# Mutating a nanobody against a class IV aminotransferase

The surface covered by this nanobody (VHH) had two characters: strands bearing aromatic side chains and, beside them, a helix and loop rich in acidic residues. It belonged to a class IV aminotransferase from Gammaproteobacteria, possibly a single domain of that protein. All structures and binding effects described here were computed, and none has been tested experimentally.

Target sequence: MPNNNIIDERNSNIQIYINGSFYLRDDAKISVFDSGFLLGDGIWEGIRLVKNEWLFIDEHIDRLIEGCLAVDITLDLSRDEIKEAILETQKINNMTDSAHARVMITRGDKIKPFQQPSLSTSGINFIIIMEHSSESPNLNGIKLVTVPQVRGLPMSQDPKLNSHSKLNCIIACIQANKAGGDEALMLDHMDL

Starting nanobody: QVQLVESGGGLVQAGGSLRLSCAASRSIFRRQIMGWYRQAPGKQRELVADIDSDGSTNYADSVKGRFTIARDNAKNTAYLQMNSLKPEDTAVYYCNANGKERGSLALWGQGTQVTVSS

Folding the sequences together gives this model.
Amino acid sequence: MPNNNIIDERNSNIQIYINGSFYLRDDAKISVFDSGFLLGDGIWEGIRLVKNEWLFIDEHIDRLIEGCLAVDITLDLSRDEIKEAILETQKINNMTDSAHARVMITRGDKIKPFQQPSLSTSGINFIIIMEHSSESPNLNGIKLVTVPQVRGLPMSQDPKLNSHSKLNCIIACIQANKAGGDEALMLDHMDL
Amino acid sequence: QVQLVESGGGLVQAGGSLRLSCAASRSIFRRQIMGWYRQAPGKQRELVADIDSDGSTNYADSVKGRFTIARDNAKNTAYLQMNSLKPEDTAVYYCNANGKERGSLALWGQGTQVTVSS
């Protein structure tokens, strides 16, 4: 049965939304000065399409906006405009069933490659990548492995922020894979 | 899939006027270069006018002084005011939206017929 690693051939020709324009998959690019690329300075959401319905789309958009507010990313977009962009991207890609949308907002391009938020002077980058999903979950189950990597403390970076700064989770995934598992089970500091 | 909706075409006598409208969603409209192109039977599609998000305009030589492009950002609509129409202005007029970045795909409307009778 297909799993998350299965390539769906329909995804080779998707059109990706960037800042109001659409790009073929191979032409969709951002500047290397984008703060999301430079520093993980952005917020994202994953939303599933099932039977022509975006599951919990309003809640996902609310969380995206709340995340941006929490890190002082100024939006020149309303929630209705974000939802409209998702629906337009669905329409141009002719997606009516199993699909996934990765909706991303970064602080935008910096004039210098440094951490100060004030160096982002060109407005946000707003990106939507939609892909056809593999239809079935892995029917053989998923092997979870408890790993040494620990969840970050809330006071250092609030784990409720769905930021682009995912290196902690990536290291956990690497540890799980090296232990012969499929996914990581991370403990927090209270479980140690 | 059609993301832009043109209206305002029709039949008009030479010397007359028409105003074309192109409505888009705000998520598409607000940062894009909006443009009007036309295609007469047997001819290639040609630029008529475009307008950037900052209001900067560009016109084909054949329509300068007669046509005016405008955008209404509150209504997410671009307009082409066509005055002093000539029979050679007869064509299907297409609205388009272009991104400013290289590689962006142009979005096109379905077109609206403009016919100028002599």

Residues are numbered sequentially along each chain, without an antibody numbering scheme. In the starting model, the binder's CDR3 lay along target Phe22 and Tyr23. Its CDR1 reached the turn at target Asn19 and Gly20 and the acidic Asp76, Glu81 and Glu84. Each candidate was made from the parent sequence, the best design up to that point, and compared with it. Mutated positions always belong to the binder.

## Arg26 to Lys, Ser27 to Tyr, Arg30 to Tyr, Gly99 to His

With these four mutations, predicted binding was weaker. Binder Arg26 and Arg30 had formed salt bridges with target Glu81 and Asp76, while Ser27 had sat against Glu84. Tyrosine at 30 removed a positive charge, and positions 27 and 99 both gained bulk. The candidate could not be placed reliably on the target, and no single mutation could be blamed.

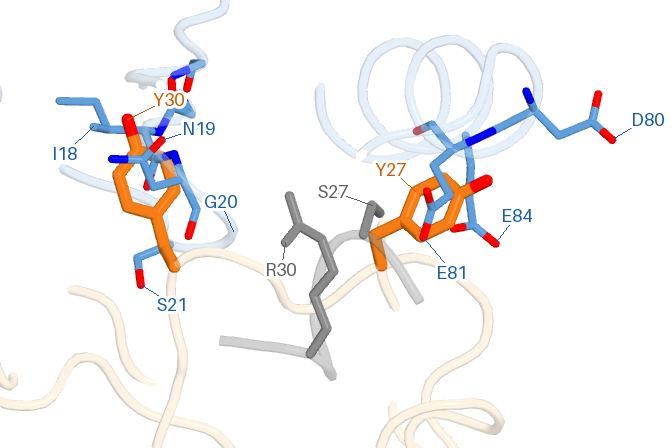
Ser27 to Tyr and Arg30 to Tyr, overlaid on the parent's pose near target Tyr17, Glu81 and Glu84, with old side chains gray, new ones orange and target residues blue. Dashes in these pictures mark polar contacts in a single prediction; the text counts only contacts that most of the models share.

## Arg26 to Trp, Gln32 to Asn, Glu101 to Ala, Leu105 to His

This combination came out behind in the prediction. Binder Leu105 had nestled among target Gln15, Phe22, Tyr23 and Leu24, and Gln32 had hydrogen-bonded to Gly20 and Ser21. A more polar histidine and a shorter asparagine may have suited those places less well, while tryptophan could not replace the Arg26 salt bridge. Without a dependable model of the complex, these remained possibilities.

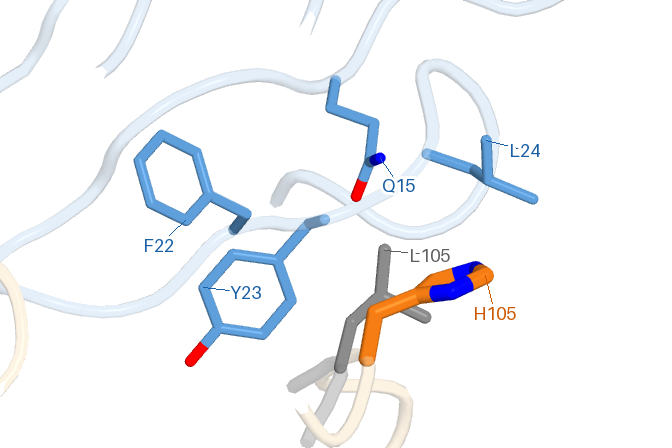
Leu105 to His beside target Gln15, Phe22, Tyr23 and Leu24.

## Glu101 to Phe

Predicted affinity increased with this CDR3 mutation. The glutamate had rested on target Tyr23. Phenylalanine packed against both Tyr23 and Ile18, and its backbone hydrogen-bonded to Tyr23. Binder Gly99 also gained a backbone hydrogen bond to target Ser21. A hydrophobic ring probably suited this nonpolar patch better than a carboxylate, which is costly to remove from water.

CDR1 rearranged too. Binder Arg26 left target Glu81 for Glu88, Arg30 paired with Glu81, and framework Ser25 lost its contact with Glu84. This candidate became the parent sequence.

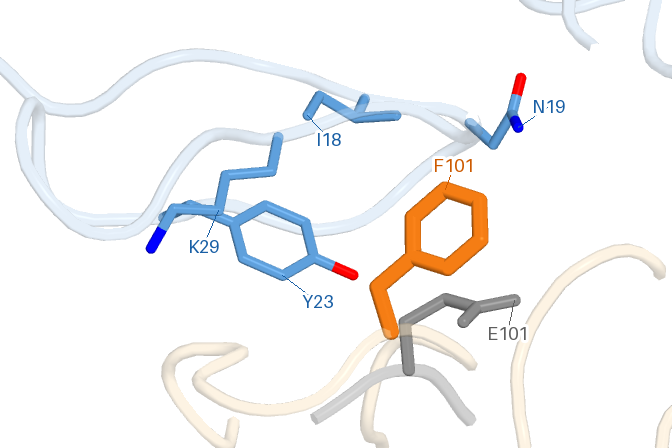
Glu101 to Phe with target Ile18, Asn19, Tyr23 and Lys29.

## Arg31 to Phe, Gln32 to Tyr

Two aromatic substitutions in CDR1 made predicted binding much weaker. Binder Arg31 had formed a salt bridge with target Asp76 and hydrogen bonds to Asn19 and the Ile124 backbone. Gln32 had bonded to Ser21 and the Gly20 backbone. The rings probably could not reproduce this polar network, although no trustworthy pose emerged and the two effects were not separated.

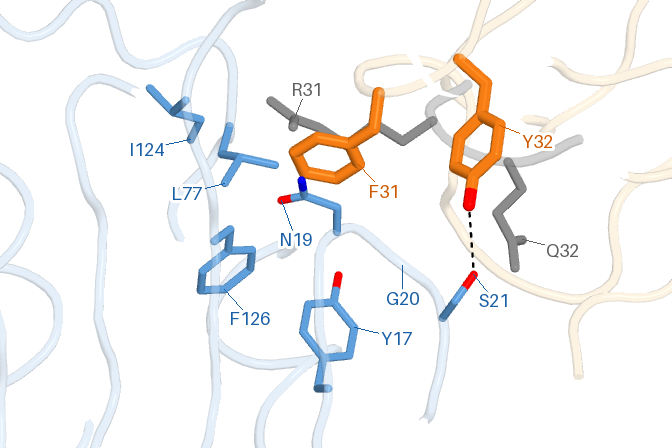
Arg31 to Phe and Gln32 to Tyr near target Asn19, Gly20, Ser21 and Ile124.

## Arg26 to Leu, Arg30 to Ile

This candidate was about level with the parent by the score. Both salt bridges, to target Glu88 and Glu81, disappeared. Binder Leu26 instead lay against target Glu84 and Glu88, while Ile30 made no consistent contact. Binder Ser27 gained a hydrogen bond to target Glu81, and Ile28 and Phe29 found packing on Ala85 and Phe22, though Arg31 and Gln32 lost some contacts. The gains apparently offset the losses, suggesting that these two arginines were replaceable. The parent was kept.

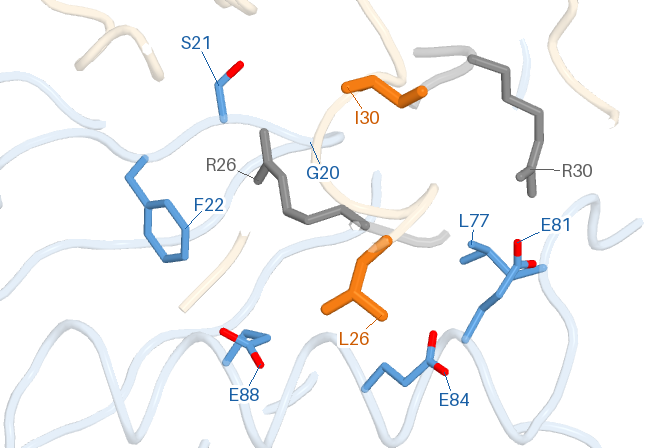
Arg26 to Leu and Arg30 to Ile near target Glu81, Glu84 and Glu88.

## Ile28 to Val, Asn98 to Met, Arg102 to His, Gly103 to Asn

Predicted affinity decreased sharply with this set. Binder Ile28 had packed against target Tyr17, but the three CDR3 residues had only grazed Ser21, Tyr23 or Asp27. Those light contacts did not explain the loss, and the candidate's placement was uncertain. A change in loop shape was one possible cause.

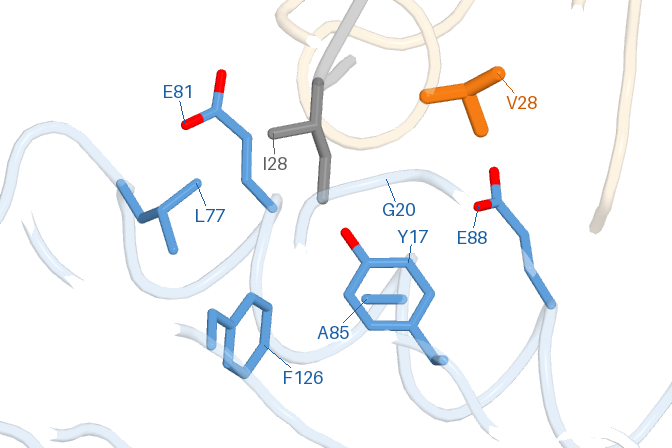
Ile28 to Val near target Tyr17, Leu77 and Ala85.

## Arg30 to Lys, Arg31 to Tyr, Asn98 to Gln, Gly99 to Val

These mutations left the candidate far inferior by the score. Lysine preserved the charge at 30, but tyrosine removed the one that binder Arg31 had offered target Asp76. Valine added a branched side chain where the Gly99 backbone had bonded to target Ser21. Either could have contributed, but there was no reliable pose to check.

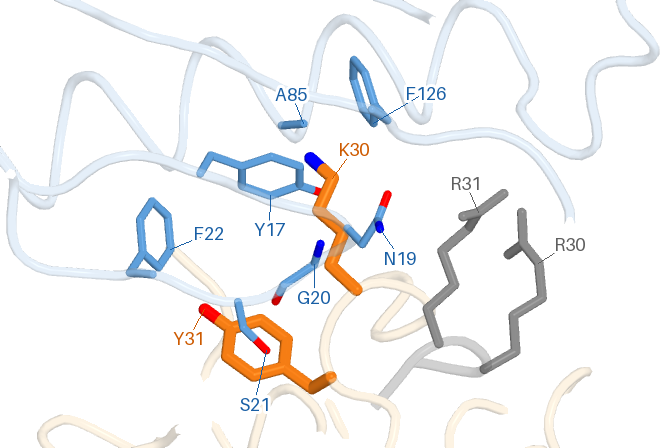
Arg30 to Lys and Arg31 to Tyr, overlaid on the parent's pose near target Tyr17, Asn19 and Gly20.

## Arg31 to Glu, Arg102 to Leu, Gly103 to Glu, Leu105 to Thr

Here the candidate fell far behind in the prediction and lacked a convincing binding mode. Glutamate at 31 reversed the charge that had faced target Asp76, plausibly turning attraction into repulsion. Threonine at 105 offered less hydrophobic surface to target Phe22 and Leu24. The individual contributions stayed unresolved.

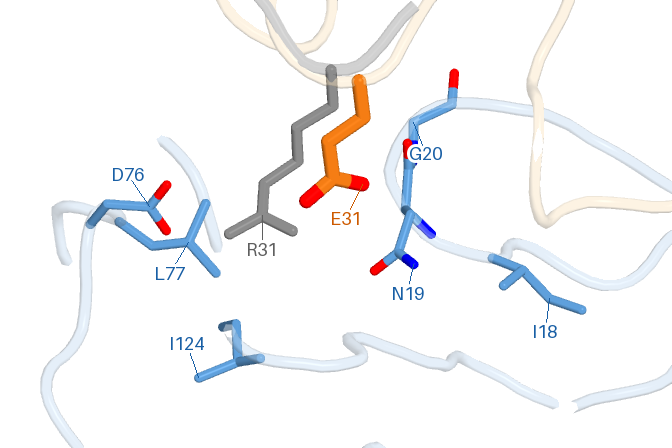
Arg31 to Glu, overlaid on the parent's pose near target Asn19, Asp76 and Ile124.

## Ser27 to Asp, Gly99 to Thr

Predicted binding was much weaker for this pair. Binder Ser27 had hydrogen-bonded to target Glu84 through both backbone and side chain, and aspartate would bring a negative charge to that acidic helix. Threonine may also have crowded the Gly99 contact with target Ser21. The modeling settled on no clear complex.

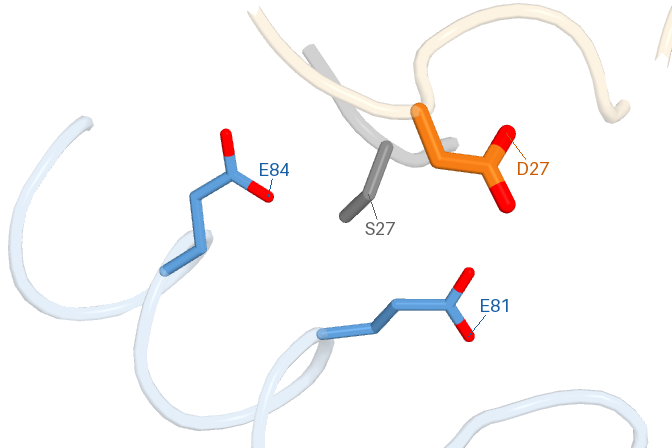
Ser27 to Asp, overlaid on the parent's pose beside target Glu81 and Glu84.

## Gly99 to Leu

On its own, this mutation greatly decreased predicted affinity. The parent's backbone hydrogen bond to target Ser21 could not be confirmed, because the candidate had no well-defined pose. Glycine lacks a side chain and can adopt unusual backbone angles, so leucine may have blocked a close approach or distorted CDR3.

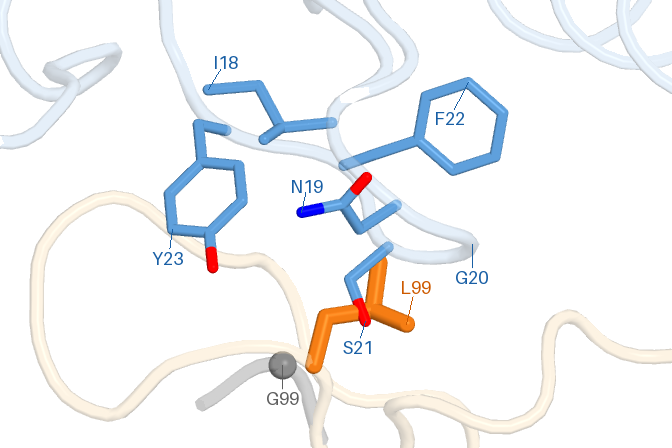
Gly99 to Leu, overlaid on the parent's pose along target Ile18 to Tyr23.

## Ser27 to Gly, Gly99 to Arg, Ser104 to Ile, Leu105 to Asp

By the score, this candidate was markedly inferior. It lost the Ser27 hydroxyl that had bonded to target Glu84, enlarged positions 99 and 104, and put a charge where Leu105 had packed on target Phe22 and Leu24. With no credible pose and several plausible causes, it said little about any one position.

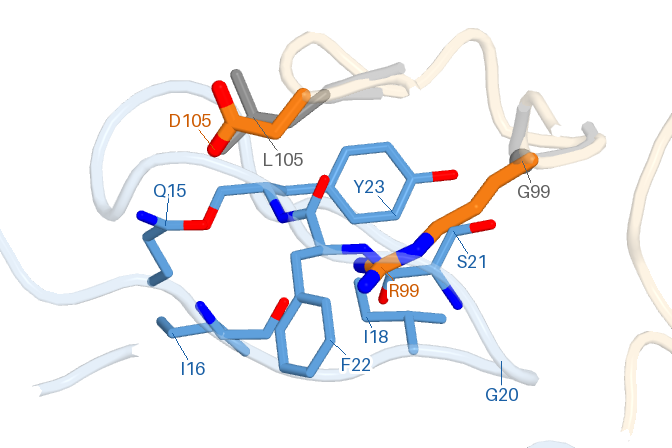
Gly99 to Arg and Leu105 to Asp, overlaid on the parent's pose near target Gln15, Ser21, Phe22 and Tyr23.

## Ser104 to Thr

Predicted affinity decreased with this conservative mutation. Binder Ser104 had lain against target Tyr23, and threonine kept the hydroxyl while adding a methyl group. The branch may have fitted poorly or altered the backbone's preferences, but the modeled complex was too uncertain to tell.

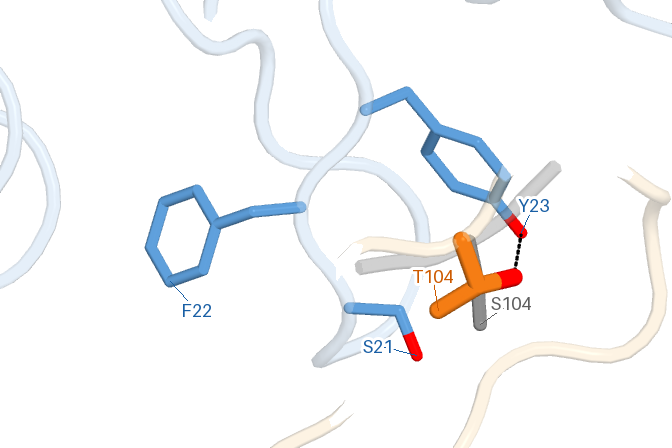
Ser104 to Thr beside target Ser21, Phe22 and Tyr23.

## Gly99 to Gln

Glutamine at 99 came out far behind in the prediction, again without a reliable pose. A polar side chain had now fared as poorly as leucine where the binder backbone met target Ser21. This pointed toward limited space or a need for glycine's flexibility, whatever the polarity of the replacement.

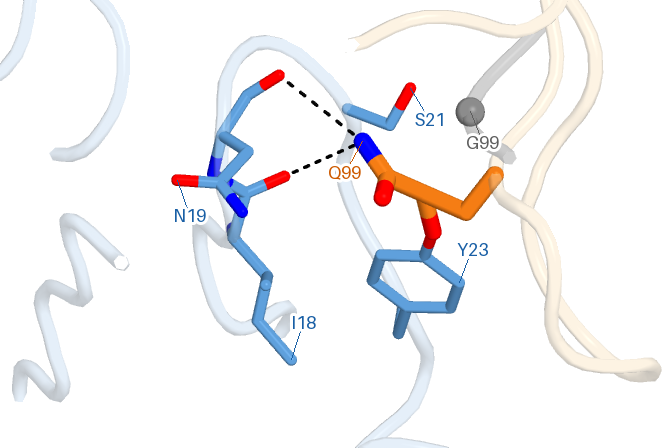
Gly99 to Gln near target Ile18, Asn19, Ser21 and Tyr23.

## Ile28 to Gly, Lys100 to Arg

Together, these mutations made predicted binding stronger. Binder Ile28 had packed on target Tyr17, whereas glycine only brushed Tyr17 and Gly20. Arg100, like the lysine before it, scarcely reached target Tyr23, and binder Arg31 lost its hydrogen bond to the target Ile124 backbone. The contacts therefore did not explain the gain. Glycine may have let CDR1 relax, but neither mutation was tried alone. Both passed into the new parent sequence.

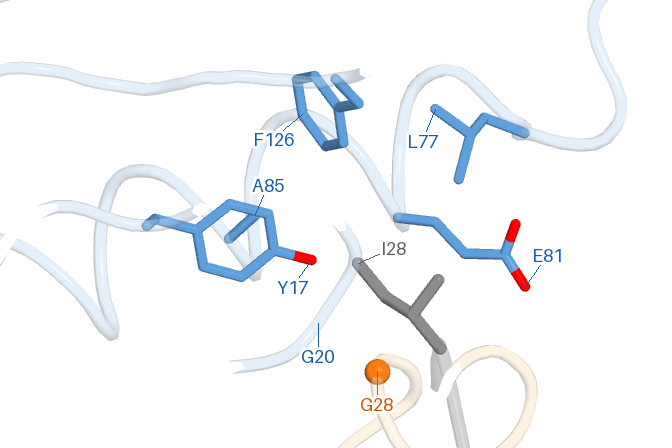
Ile28 to Gly near target Tyr17, Gly20, Leu77 and Ala85.

## Arg30 to Lys, Met34 to Leu, Asn98 to Ala, Phe101 to Ile

This candidate was superior by the score. Binder Lys30 kept the arginine's salt bridge with target Glu81 and its hydrogen bond to the Asp76 backbone. Ile101 kept the packing and backbone bond with target Tyr23 but gave up Ile18, suggesting that a ring was unnecessary there.

Binder position 34 stayed off the interface, position 98 still only skimmed target Ser21, and Arg26 lost its packing on Glu88 while keeping the salt bridge. No new contact accounted for the improvement, and all four mutations were carried forward as a group.

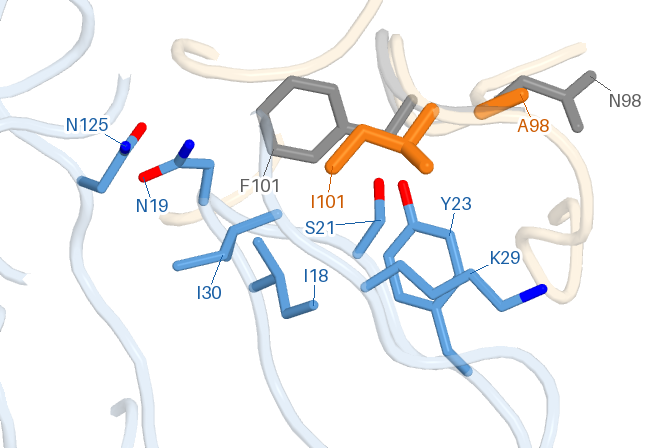
Phe101 to Ile and Asn98 to Ala near target Ile18, Ser21 and Tyr23.

## Ser53 to Phe

Predicted affinity was essentially unchanged by this CDR2 mutation. The serine had made no lasting contact, and phenylalanine just reached target Ser122. The ring probably buried too little surface to matter, and the parent was retained.

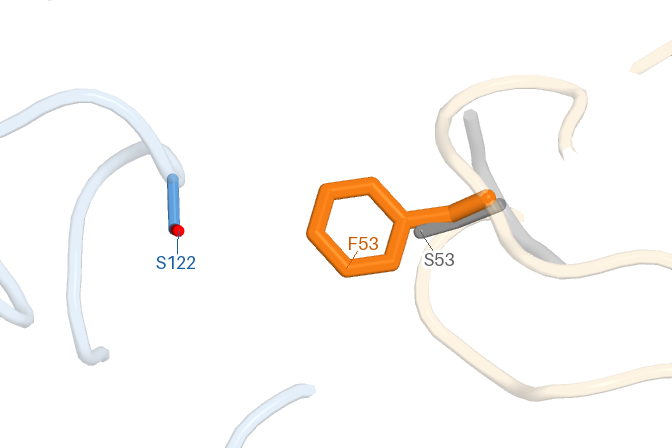
Ser53 to Phe near target Ser122.

## The resulting design

The best design combined Ile28 to Gly, Arg30 to Lys, Met34 to Leu, Asn98 to Ala, Lys100 to Arg and Glu101 to Ile. It came out far ahead of the starting nanobody in the prediction, with moderate confidence in its modeled interface.

Final nanobody: QVQLVESGGGLVQAGGSLRLSCAASRSGFKRQILGWYRQAPGKQRELVADIDSDGSTNYADSVKGRFTIARDNAKNTAYLQMNSLKPEDTAVYYCNAAGRIRGSLALWGQGTQVTVSS

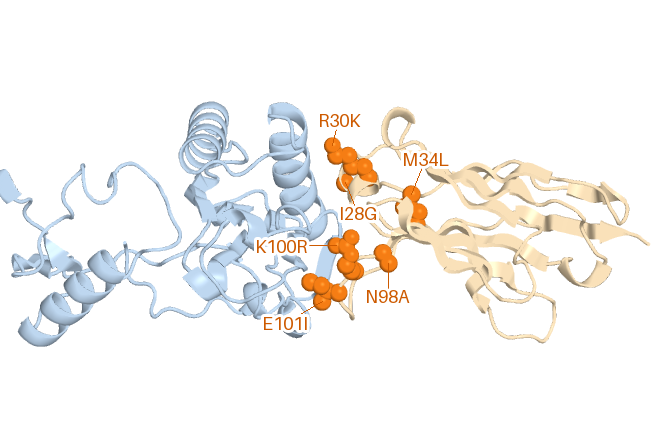
The whole final complex, with the target pale blue, the binder pale orange and side chains that differ from the start shown as orange spheres.

## What this target wants from a binder

Along the target's Ser21 to Leu24 strand, the predictions favored backbone hydrogen bonds backed by hydrophobic packing. That meant glycine at binder position 99, a nonpolar residue such as phenylalanine or isoleucine at 101, and serine over threonine at 104. Leu105 supplied broad packing and a backbone bond to target Phe22, though it was never mutated alone.

On the acidic side, they favored polar and positive groups in CDR1: binder Arg31 facing target Asp76, Ser27 on Glu84, and Gln32 at Gly20 and Ser21. That evidence came from combined mutations. Binder Arg26 and Lys30 paired with target Glu88 and Glu81, but these positions seemed more tolerant, as did position 28.

The clearest change to avoid was a bulky replacement for binder Gly99. Less certainly, the predictions disfavored acidic residues at 27 or 31, aromatic residues at 31 and 32, and polar or charged replacements for Leu105.